# Nanobody edits on a strand face of a Clostridium YmaF family protein

The surface this nanobody covered was a set of strands and adjoining loops on a YmaF family protein from Clostridium. It mixed exposed aromatic rings with charged side chains, and a glycine-proline loop lay alongside. All structures and binding effects described here were computed, and none was measured.

Target sequence, possibly one domain of the protein: MEKHSHAYSGSTTYNDGHIHHYGGVTAKAKSGVPHCHYMEGTTTYYEDHEHEYCTKTGPVIMLPNGLHYHYFETRVKLADGHIHYISGFTSAD

Starting nanobody: QVQLVESGGGLVQAGGSLRLSCAASGFTVSDFAMYWYRQAPGKEREWVAAILSRIDITEYADSVKGRFTISRDNAKNTVYLQMNSLKPEDTAVYYCYVYIDEDYWGQGTQVTVSA

This is the structural model for those sequences.
Amino acid sequence: MEKHSHAYSGSTTYNDGHIHHYGGVTAKAKSGVPHCHYMEGTTTYYEDHEHEYCTKTGPVIMLPNGLHYHYFETRVKLADGHIHYISGFTSAD
Amino acid sequence: QVQLVESGGGLVQAGGSLRLSCAASGFTVSDFAMYWYRQAPGKEREWVAAILSRIDITEYADSVKGRFTISRDNAKNTVYLQMNSLKPEDTAVYYCYVYIDEDYWGQGTQVTVSA
């Protein structure tokens, strides 16, 4: 069985007077079976800090063309006394 | 300490309804995506429903769409699964799940749907 990954990007929620951006590629998961992807990374550096995140996407959402994508939602780790949330959808693969 | 405790399962006739509860402690349910899974005897655990608080989205497996509704009560720190129009095929142990740096599963609650 082949493995695959998805791209993602976005902006955090607004807090403490700013936002950050984030982007990356999920961890690989097996194709053709029910699955989720781990995703982890670090937001852009702004206002002398950045935030880490580590989460797992939701399950497979099938498109009519046979490709699929996943959604994600989590809180970034505390930095500089505050947090933000990230949420969105991965690329279709 | 993250903990998930499911309740509300039982025996019900086909066409009936049940509401499952997942009481959470050690985290706030509105901060993380929350999920219901189920596992029938001899089958792999399968995803049933998800609730994403920040983008205000609920999603369902095709087999339960239109019959099941996931919701939450932030004041009680609890996630629910309202199951309507139950079928014998819905018989399974139902698990609440969250990922917070690692997987956390509840102990499960049995739902049995008789013909």

Numbering runs sequentially along each chain, without an antibody scheme. In the starting model, the binder's CDR1 met target R75 and Y85, CDR2 lay against target Y71, E73 and F89, and CDR3 reached target Y38, T55 and K56. Framework W47 rested on target P59. A script chose the edits, building each variant on the best design so far, the incumbent, against which it was then judged.

## Variant 1

The edits were L to Y at position 52 in CDR2 and D to F at position 101 in CDR3. L52 had packed against target Y71, while D101 only grazed target C54 and K77. The predicted effect was strongly positive, and this became the incumbent.

Y52 covered target E73 as well as Y71, and F101 lay against target K77. Binder A33 also gained a backbone hydrogen bond to target E73. Both rings probably buried more surface, though their separate shares are unknown.

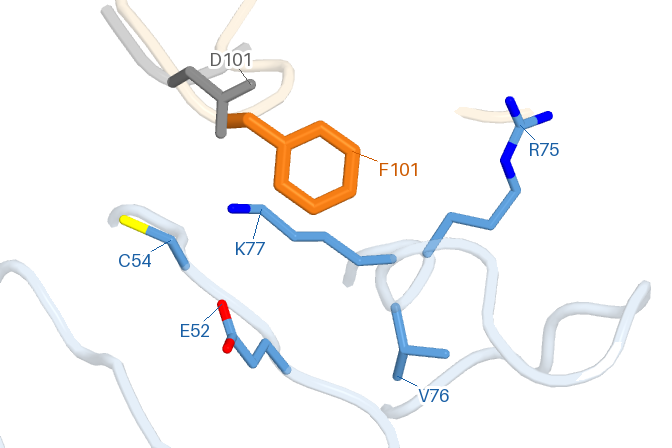
D to F at position 101 near target C54 and K77, with the old side chain gray, the new one orange and target residues blue. Each close-up shows one of several predicted models, with close polar atoms joined by dashes; some don't hold up in repeat predictions, and the text doesn't count them.

## Variant 2

D to S at position 103 replaced a CDR3 residue that formed a salt bridge with target K56. The predicted effect was neutral, so the incumbent stayed.

S103 merely brushed target Y38. The lost bridge was apparently worth little, as is common when water competes for both charges.

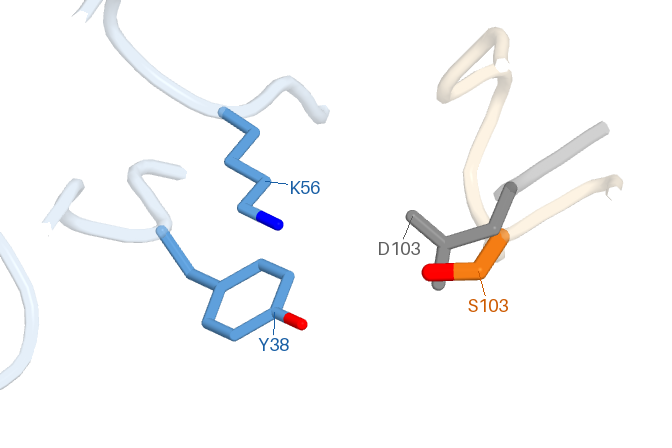
D to S at position 103, with target Y38 and K56.

## Variant 3

This variant combined I to L at position 57 in CDR2 with F to Y at position 101. I57 had no consistent target contact in the incumbent, and F101 lay against target K77. The pair was predicted to stabilize the complex and was carried forward.

Y101 packed against target C54 and K77 and hydrogen-bonded to the K77 backbone, while L57 found no steady partner. The added hydroxyl is the more plausible explanation, although it was not tested alone.

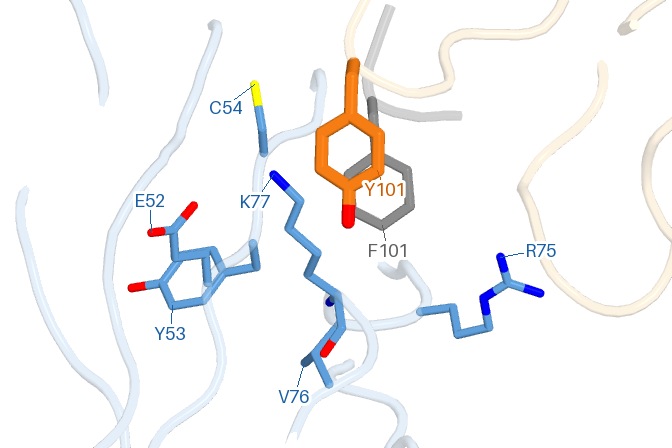
F to Y at position 101, with target C54, V76 and K77.

## Variant 4

Next came S to Y at position 53 in CDR2 and Y to R at position 97 in CDR3. S53 had hydrogen-bonded to target E73 through backbone and side chain, and Y97 to target K56. The predicted effect was strongly negative, and neither edit was kept.

Y53 retained the backbone bond, packed against target E73 and Y85, and bonded to the target T74 backbone. However, R97 put a positive charge beside target K56, binder D31 lost its bonds to target R75 and Y85, and binder F32 left R75. Charge repulsion, crowding by the new ring, or both could explain the loss.

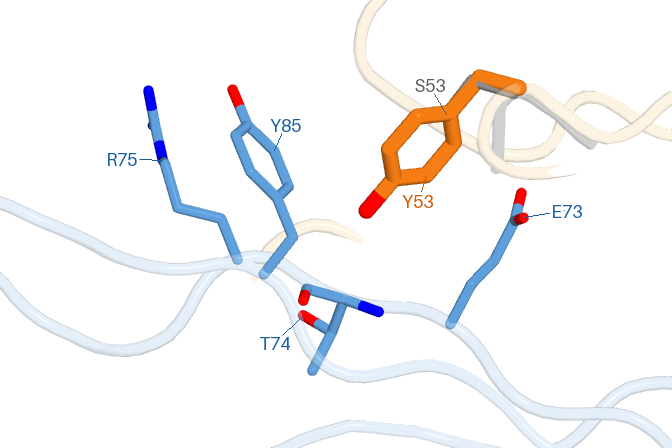
S to Y at position 53, with target E73, T74, R75 and Y85.

## Variant 5

A to R at position 33 in CDR1 was paired with R to D at position 54 in CDR2. A33 had lightly touched target E73, while R54 made a backbone hydrogen bond to it and packed against target E73, Y85 and S87. Together they were predicted to destabilize the complex severely and were dropped.

No reliable binding arrangement emerged. Arginine may have been too large for position 33, and D54 would have brought a negative charge near target E73.

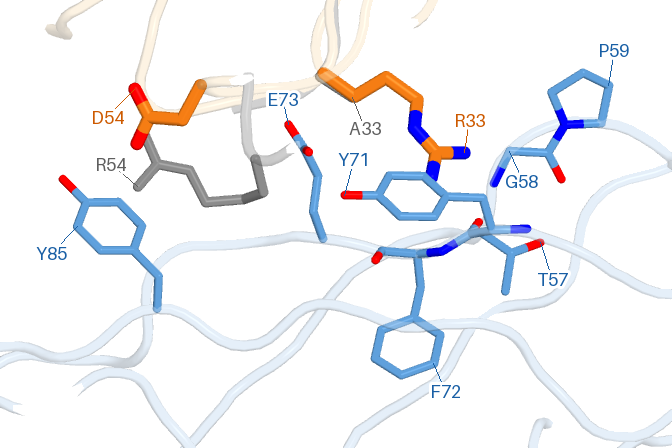
R to D at position 54 and A to R at position 33, overlaid on the earlier pose near target Y71, E73 and Y85.

## Variant 6

Here the edits were F to D at position 32 in CDR1 and Y to D at position 52. F32 had rested on target R75, and Y52 on target Y71 and E73. A large negative effect was predicted, leaving the incumbent in place.

The binder's placement became uncertain. Aspartate might seem a partner for target R75, but the edits removed broad packing surfaces, and D52 probably faced repulsion from target E73.

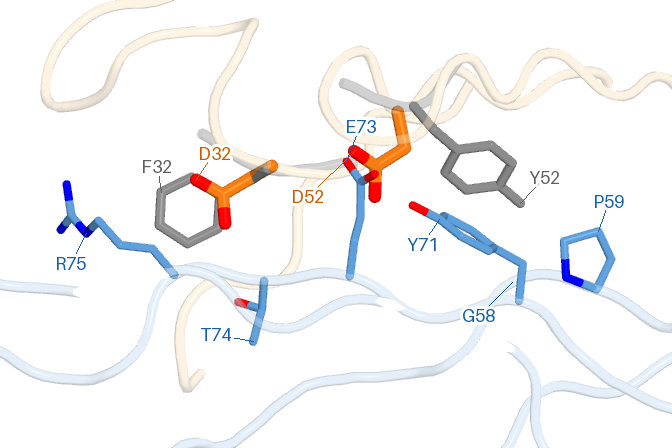
Y to D at position 52 and F to D at position 32, overlaid on the earlier pose near target Y71, E73 and R75.

## Variant 7

Y to D at position 99 changed the CDR3 ring that lay across target Y38, C54, T55 and K56. This edit was predicted to destabilize the complex greatly and was rejected.

D99 managed only a hydrogen bond to target T55. Binder Y97 lost its bond to target K56, and binder D31 its bonds to target R75 and Y85. The ring probably helped seat the whole binder, a job that a short acid could not do even near a lysine.

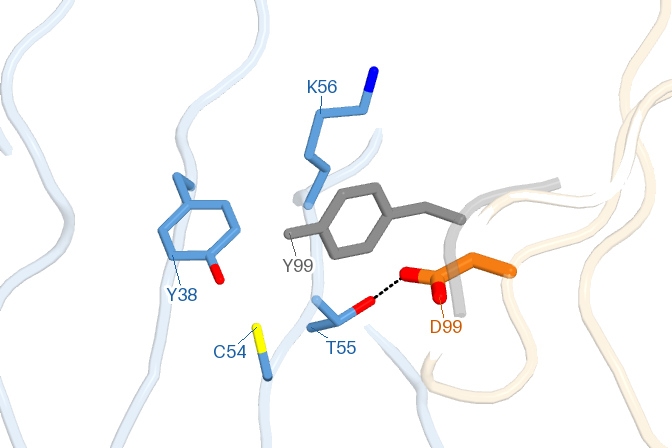
Y to D at position 99, with target Y38, C54, T55 and K56.

## Variant 8

The script made F to Y at position 32 and Y to G at position 52, where the old rings met target R75 and target Y71 and E73, respectively. The predicted effect was sharply negative, and the variant was discarded.

The model gave no trustworthy pose. Glycine removed an entire packing side chain and seems the likelier cause, but the extra hydroxyl at position 32 cannot be cleared.

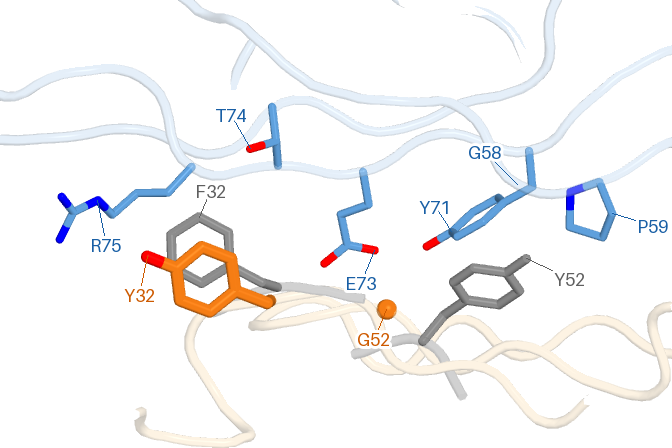
Y to G at position 52 and F to Y at position 32, with target Y71, E73 and R75.

## Variant 9

I to V at position 55 in CDR2 accompanied Y to W at position 101. I55 had packed against target Y71, and Y101 against target C54 and K77, with a hydrogen bond to the K77 backbone. Predicted stability hardly changed, so the incumbent stood.

V55 still reached target Y71. W101 spread over target E52, Y53, C54 and K77 without the hydrogen bond, so wider packing may have offset its loss.

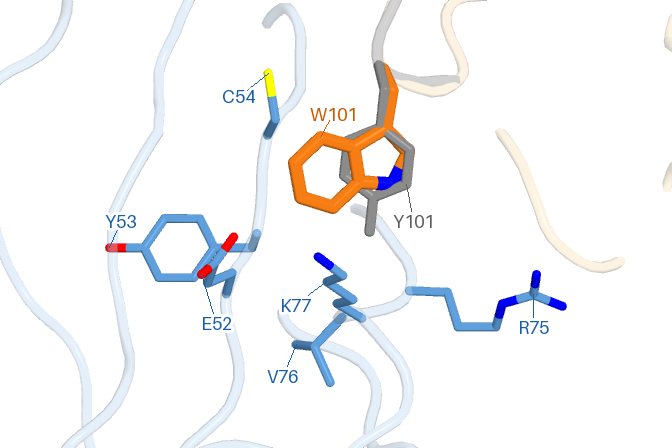
Y to W at position 101, with target E52, Y53, C54 and K77.

## Variant 10

The edits were A to P at position 33 and S to D at position 53. A33 had skimmed target E73, to which S53 was hydrogen-bonded. The predicted effect was about neutral, and neither was adopted.

P33 packed against target E73, while D53 kept only the backbone bond to it. Binder L57 also reached target Y71. An acid was tolerated here, perhaps because the backbone bond mattered more than the serine hydroxyl.

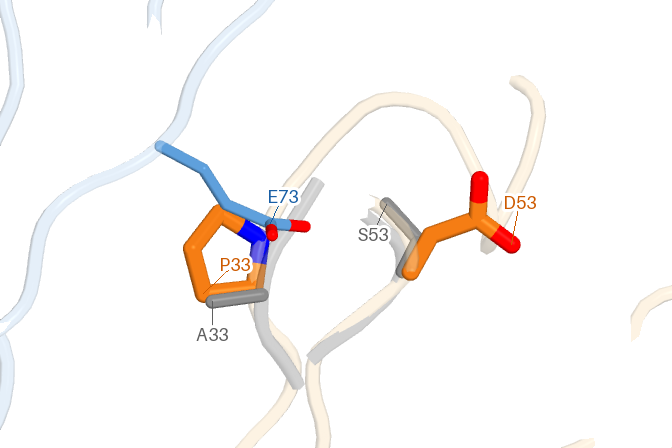
S to D at position 53 and A to P at position 33, with target E73.

## Variant 11

Y to K at position 35 altered a CDR1 residue in only light contact with target K56, T57, G58 and P59. It was predicted to destabilize the complex badly and was not retained.

No dependable pose remained. The sparse contacts do not explain so large a loss. Lysine may have been repelled by target K56, or the ring may have supported the binder's own loops.

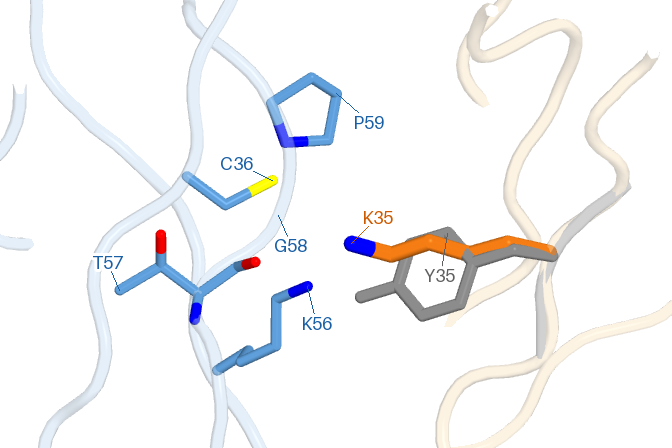
Y to K at position 35, overlaid on the earlier pose near target K56, T57, G58 and P59.

## Variant 12

F to L at position 32 exchanged the ring lying against target R75 for a branched side chain. The predicted effect was negative, and F32 stayed.

L32 only brushed target E73. Binder Y101 gained a bond to the target R75 backbone, but binder D31 lost its salt bridge to R75 and its bond to target Y85. A flat ring probably held the arginine in place better than leucine could.

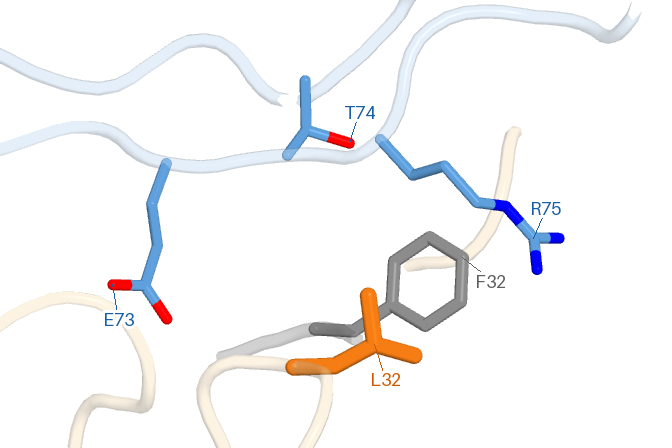
F to L at position 32, with target E73, T74 and R75.

## Variant 13

Y to H at position 52 came with S to D at position 53. Y52 had covered target Y71 and E73, and S53 had bonded to E73. The combination was predicted to be highly destabilizing and was set aside.

The binder had no convincing placement. Since D53 was tolerated in variant 10, suspicion falls on the smaller, more polar H52, although D53 had different neighbors there.

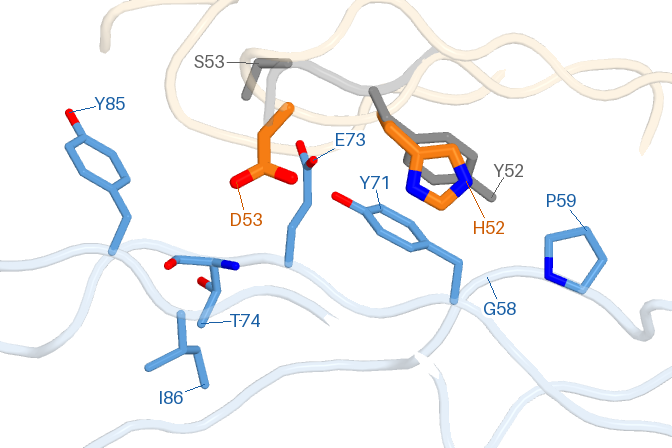
Y to H at position 52 and S to D at position 53, overlaid on the earlier pose near target Y71, E73 and Y85.

## Variant 14

Both edits lay in CDR1: D to S at position 31 and Y to D at position 35. D31 had formed a salt bridge with target R75 and a hydrogen bond with target Y85, while Y35 grazed target K56 through P59. The predicted effect was strongly negative, so both were abandoned.

The pose was unresolved. Losing the D31 bonds could account for this, but position 35 had now fared badly with either charge, which suggests that its ring mattered too.

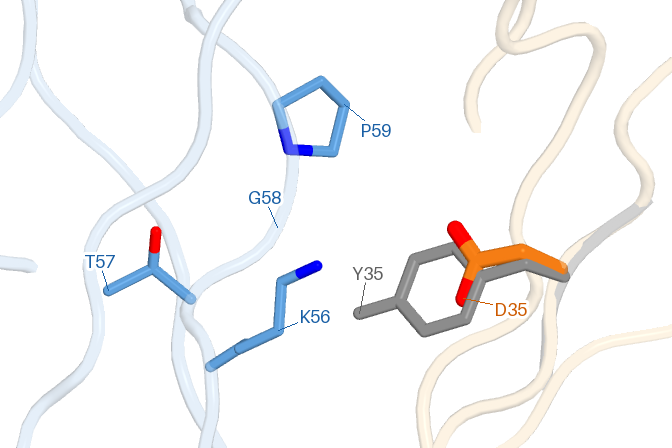
Y to D at position 35, overlaid on the earlier pose near target K56, G58 and P59.

## Variant 15

This variant carried Y to P at position 52 and Y to I at position 99. Y52 had packed against target Y71 and E73, and Y99 against target Y38 and C54 through K56. Severe destabilization was predicted, and the incumbent remained.

No credible pose was found. Neither replacement offered a broad flat face, and proline may also have distorted CDR2.

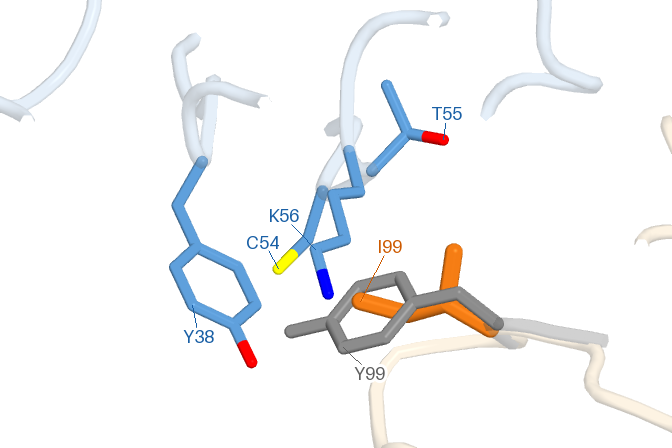
Y to I at position 99, with target Y38, C54, T55 and K56.

## Variant 16

E to Q at position 59 changed a CDR2 residue that packed against target I61. The predicted effect was positive, making this the new incumbent.

Q59 hydrogen-bonded to the backbone of target P59 and V60 and packed against P59, while binder L57 reached target Y71. An amide can donate hydrogen bonds to backbone carbonyls, which a charged carboxylate cannot, and this probably explains the gain.

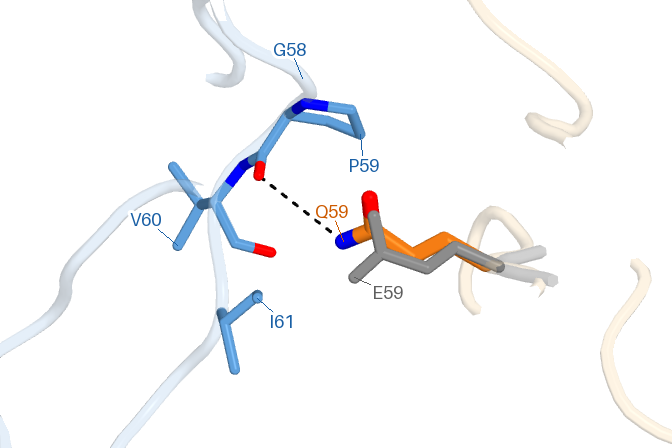
E to Q at position 59, with target P59, V60 and I61.

## Variant 17

Y to L at position 52 restored the starting residue, alongside S to P at position 53. Y52 had lain against target Y71 and E73, and the S53 backbone had bonded to E73. The predicted effect was heavily negative, and neither edit survived.

The model could not place the binder with confidence. Leucine offered less surface, and proline, lacking a backbone NH, may have disrupted the bond to target E73.

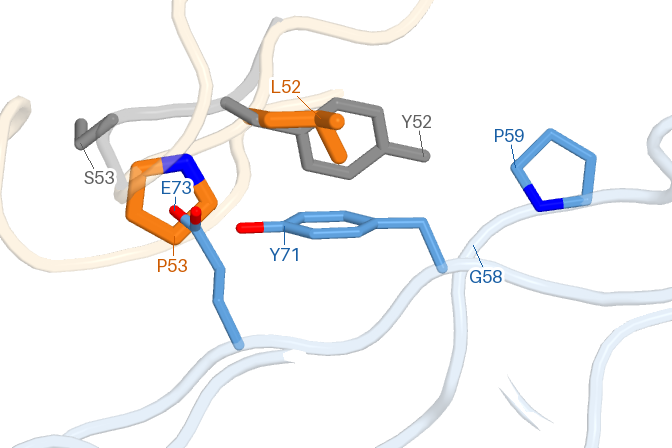
Y to L at position 52 and S to P at position 53, overlaid on the earlier pose near target Y71 and E73.

## Variant 18

Y to L at position 52 was now paired with I to V at position 55. Y52 had touched target Y71 and E73, and I55 target Y71 and F89. These edits were predicted to destabilize the complex greatly and were rejected.

The binder shifted. L52 reached only target Y71, V55 scarcely touched it, and binder D31 lost target R75 and Y85. New contacts, including binder D103 bridging to target K56, did not compensate. V55 had been tolerated in variant 9, so losing Y52 was probably the main cost.

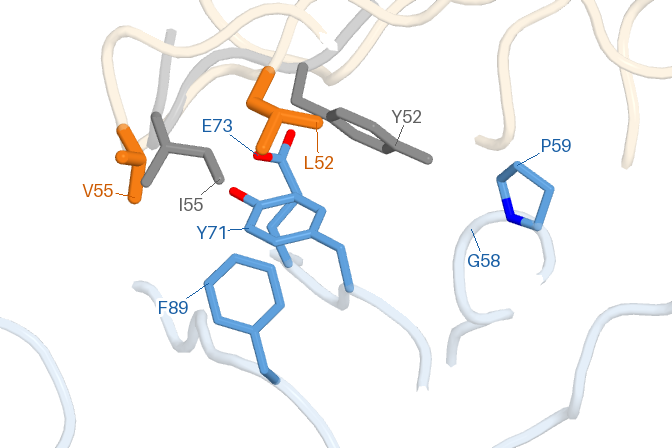
Y to L at position 52 and I to V at position 55, with target Y71, E73 and F89.

## Variant 19

The edits were S to V at position 53 and R to N at position 54. Both old residues made backbone hydrogen bonds to target E73, and R54 also packed against target E73, Y85 and S87. A large negative effect was predicted, and the incumbent was kept.

The backbone bonds survived, but N54 packed only against target E73. Binder D31 lost target Y85, and binder F32 lost target R75. The long arginine may have braced this region, though a cost from branched V53 is also possible.

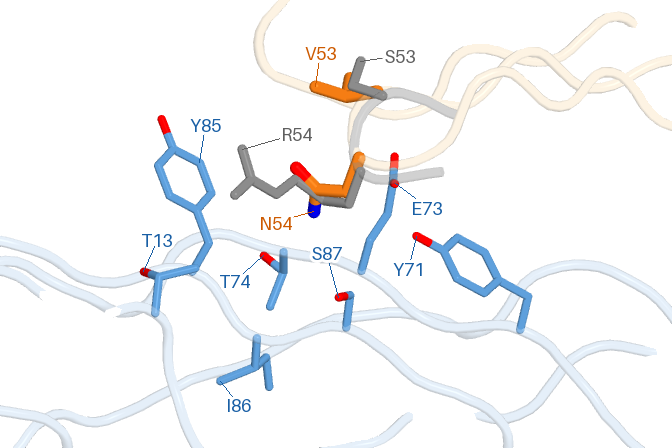
R to N at position 54 and S to V at position 53, with target E73, Y85 and S87.

## The best design and what this target wants

Variant 16 was the best design overall: QVQLVESGGGLVQAGGSLRLSCAASGFTVSDFAMYWYRQAPGKEREWVAAIYSRIDLTQYADSVKGRFTISRDNAKNTVYLQMNSLKPEDTAVYYCYVYIYEDYWGQGTQVTVSA

It carried L to Y at position 52, I to L at position 57, E to Q at position 59 and D to Y at position 101. Its modelled interface was confident, and its predicted effect relative to the start was strongly positive.

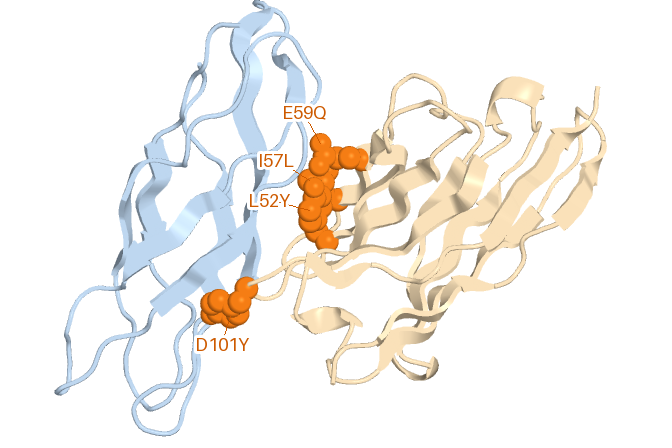
The whole final complex, with the target pale blue, the binder pale orange and side chains that differ from the start as orange spheres.

The predictions favored aromatic side chains across this face: binder F32 against target R75, Y99 across target Y38 and C54 through K56, and Y35 beside target G58. They also favored Y52 over target Y71 and E73, and tyrosine or tryptophan at position 101 beside target C54 and K77, although those positions were only edited in pairs.

Among polar contacts, the predictions favored a neutral amide at binder position 59 for the target's loop backbone. Binder D31 against target R75 and Y85, long R54, and the CDR2 backbone bonds to target E73 also looked worth preserving, on less direct evidence. The salt bridge from binder D103 appeared dispensable.

The changes to avoid, by these predictions, were replacing the rings with smaller or charged side chains, placing positive charge near target K56, and disturbing the binder's hold on target R75 and Y85.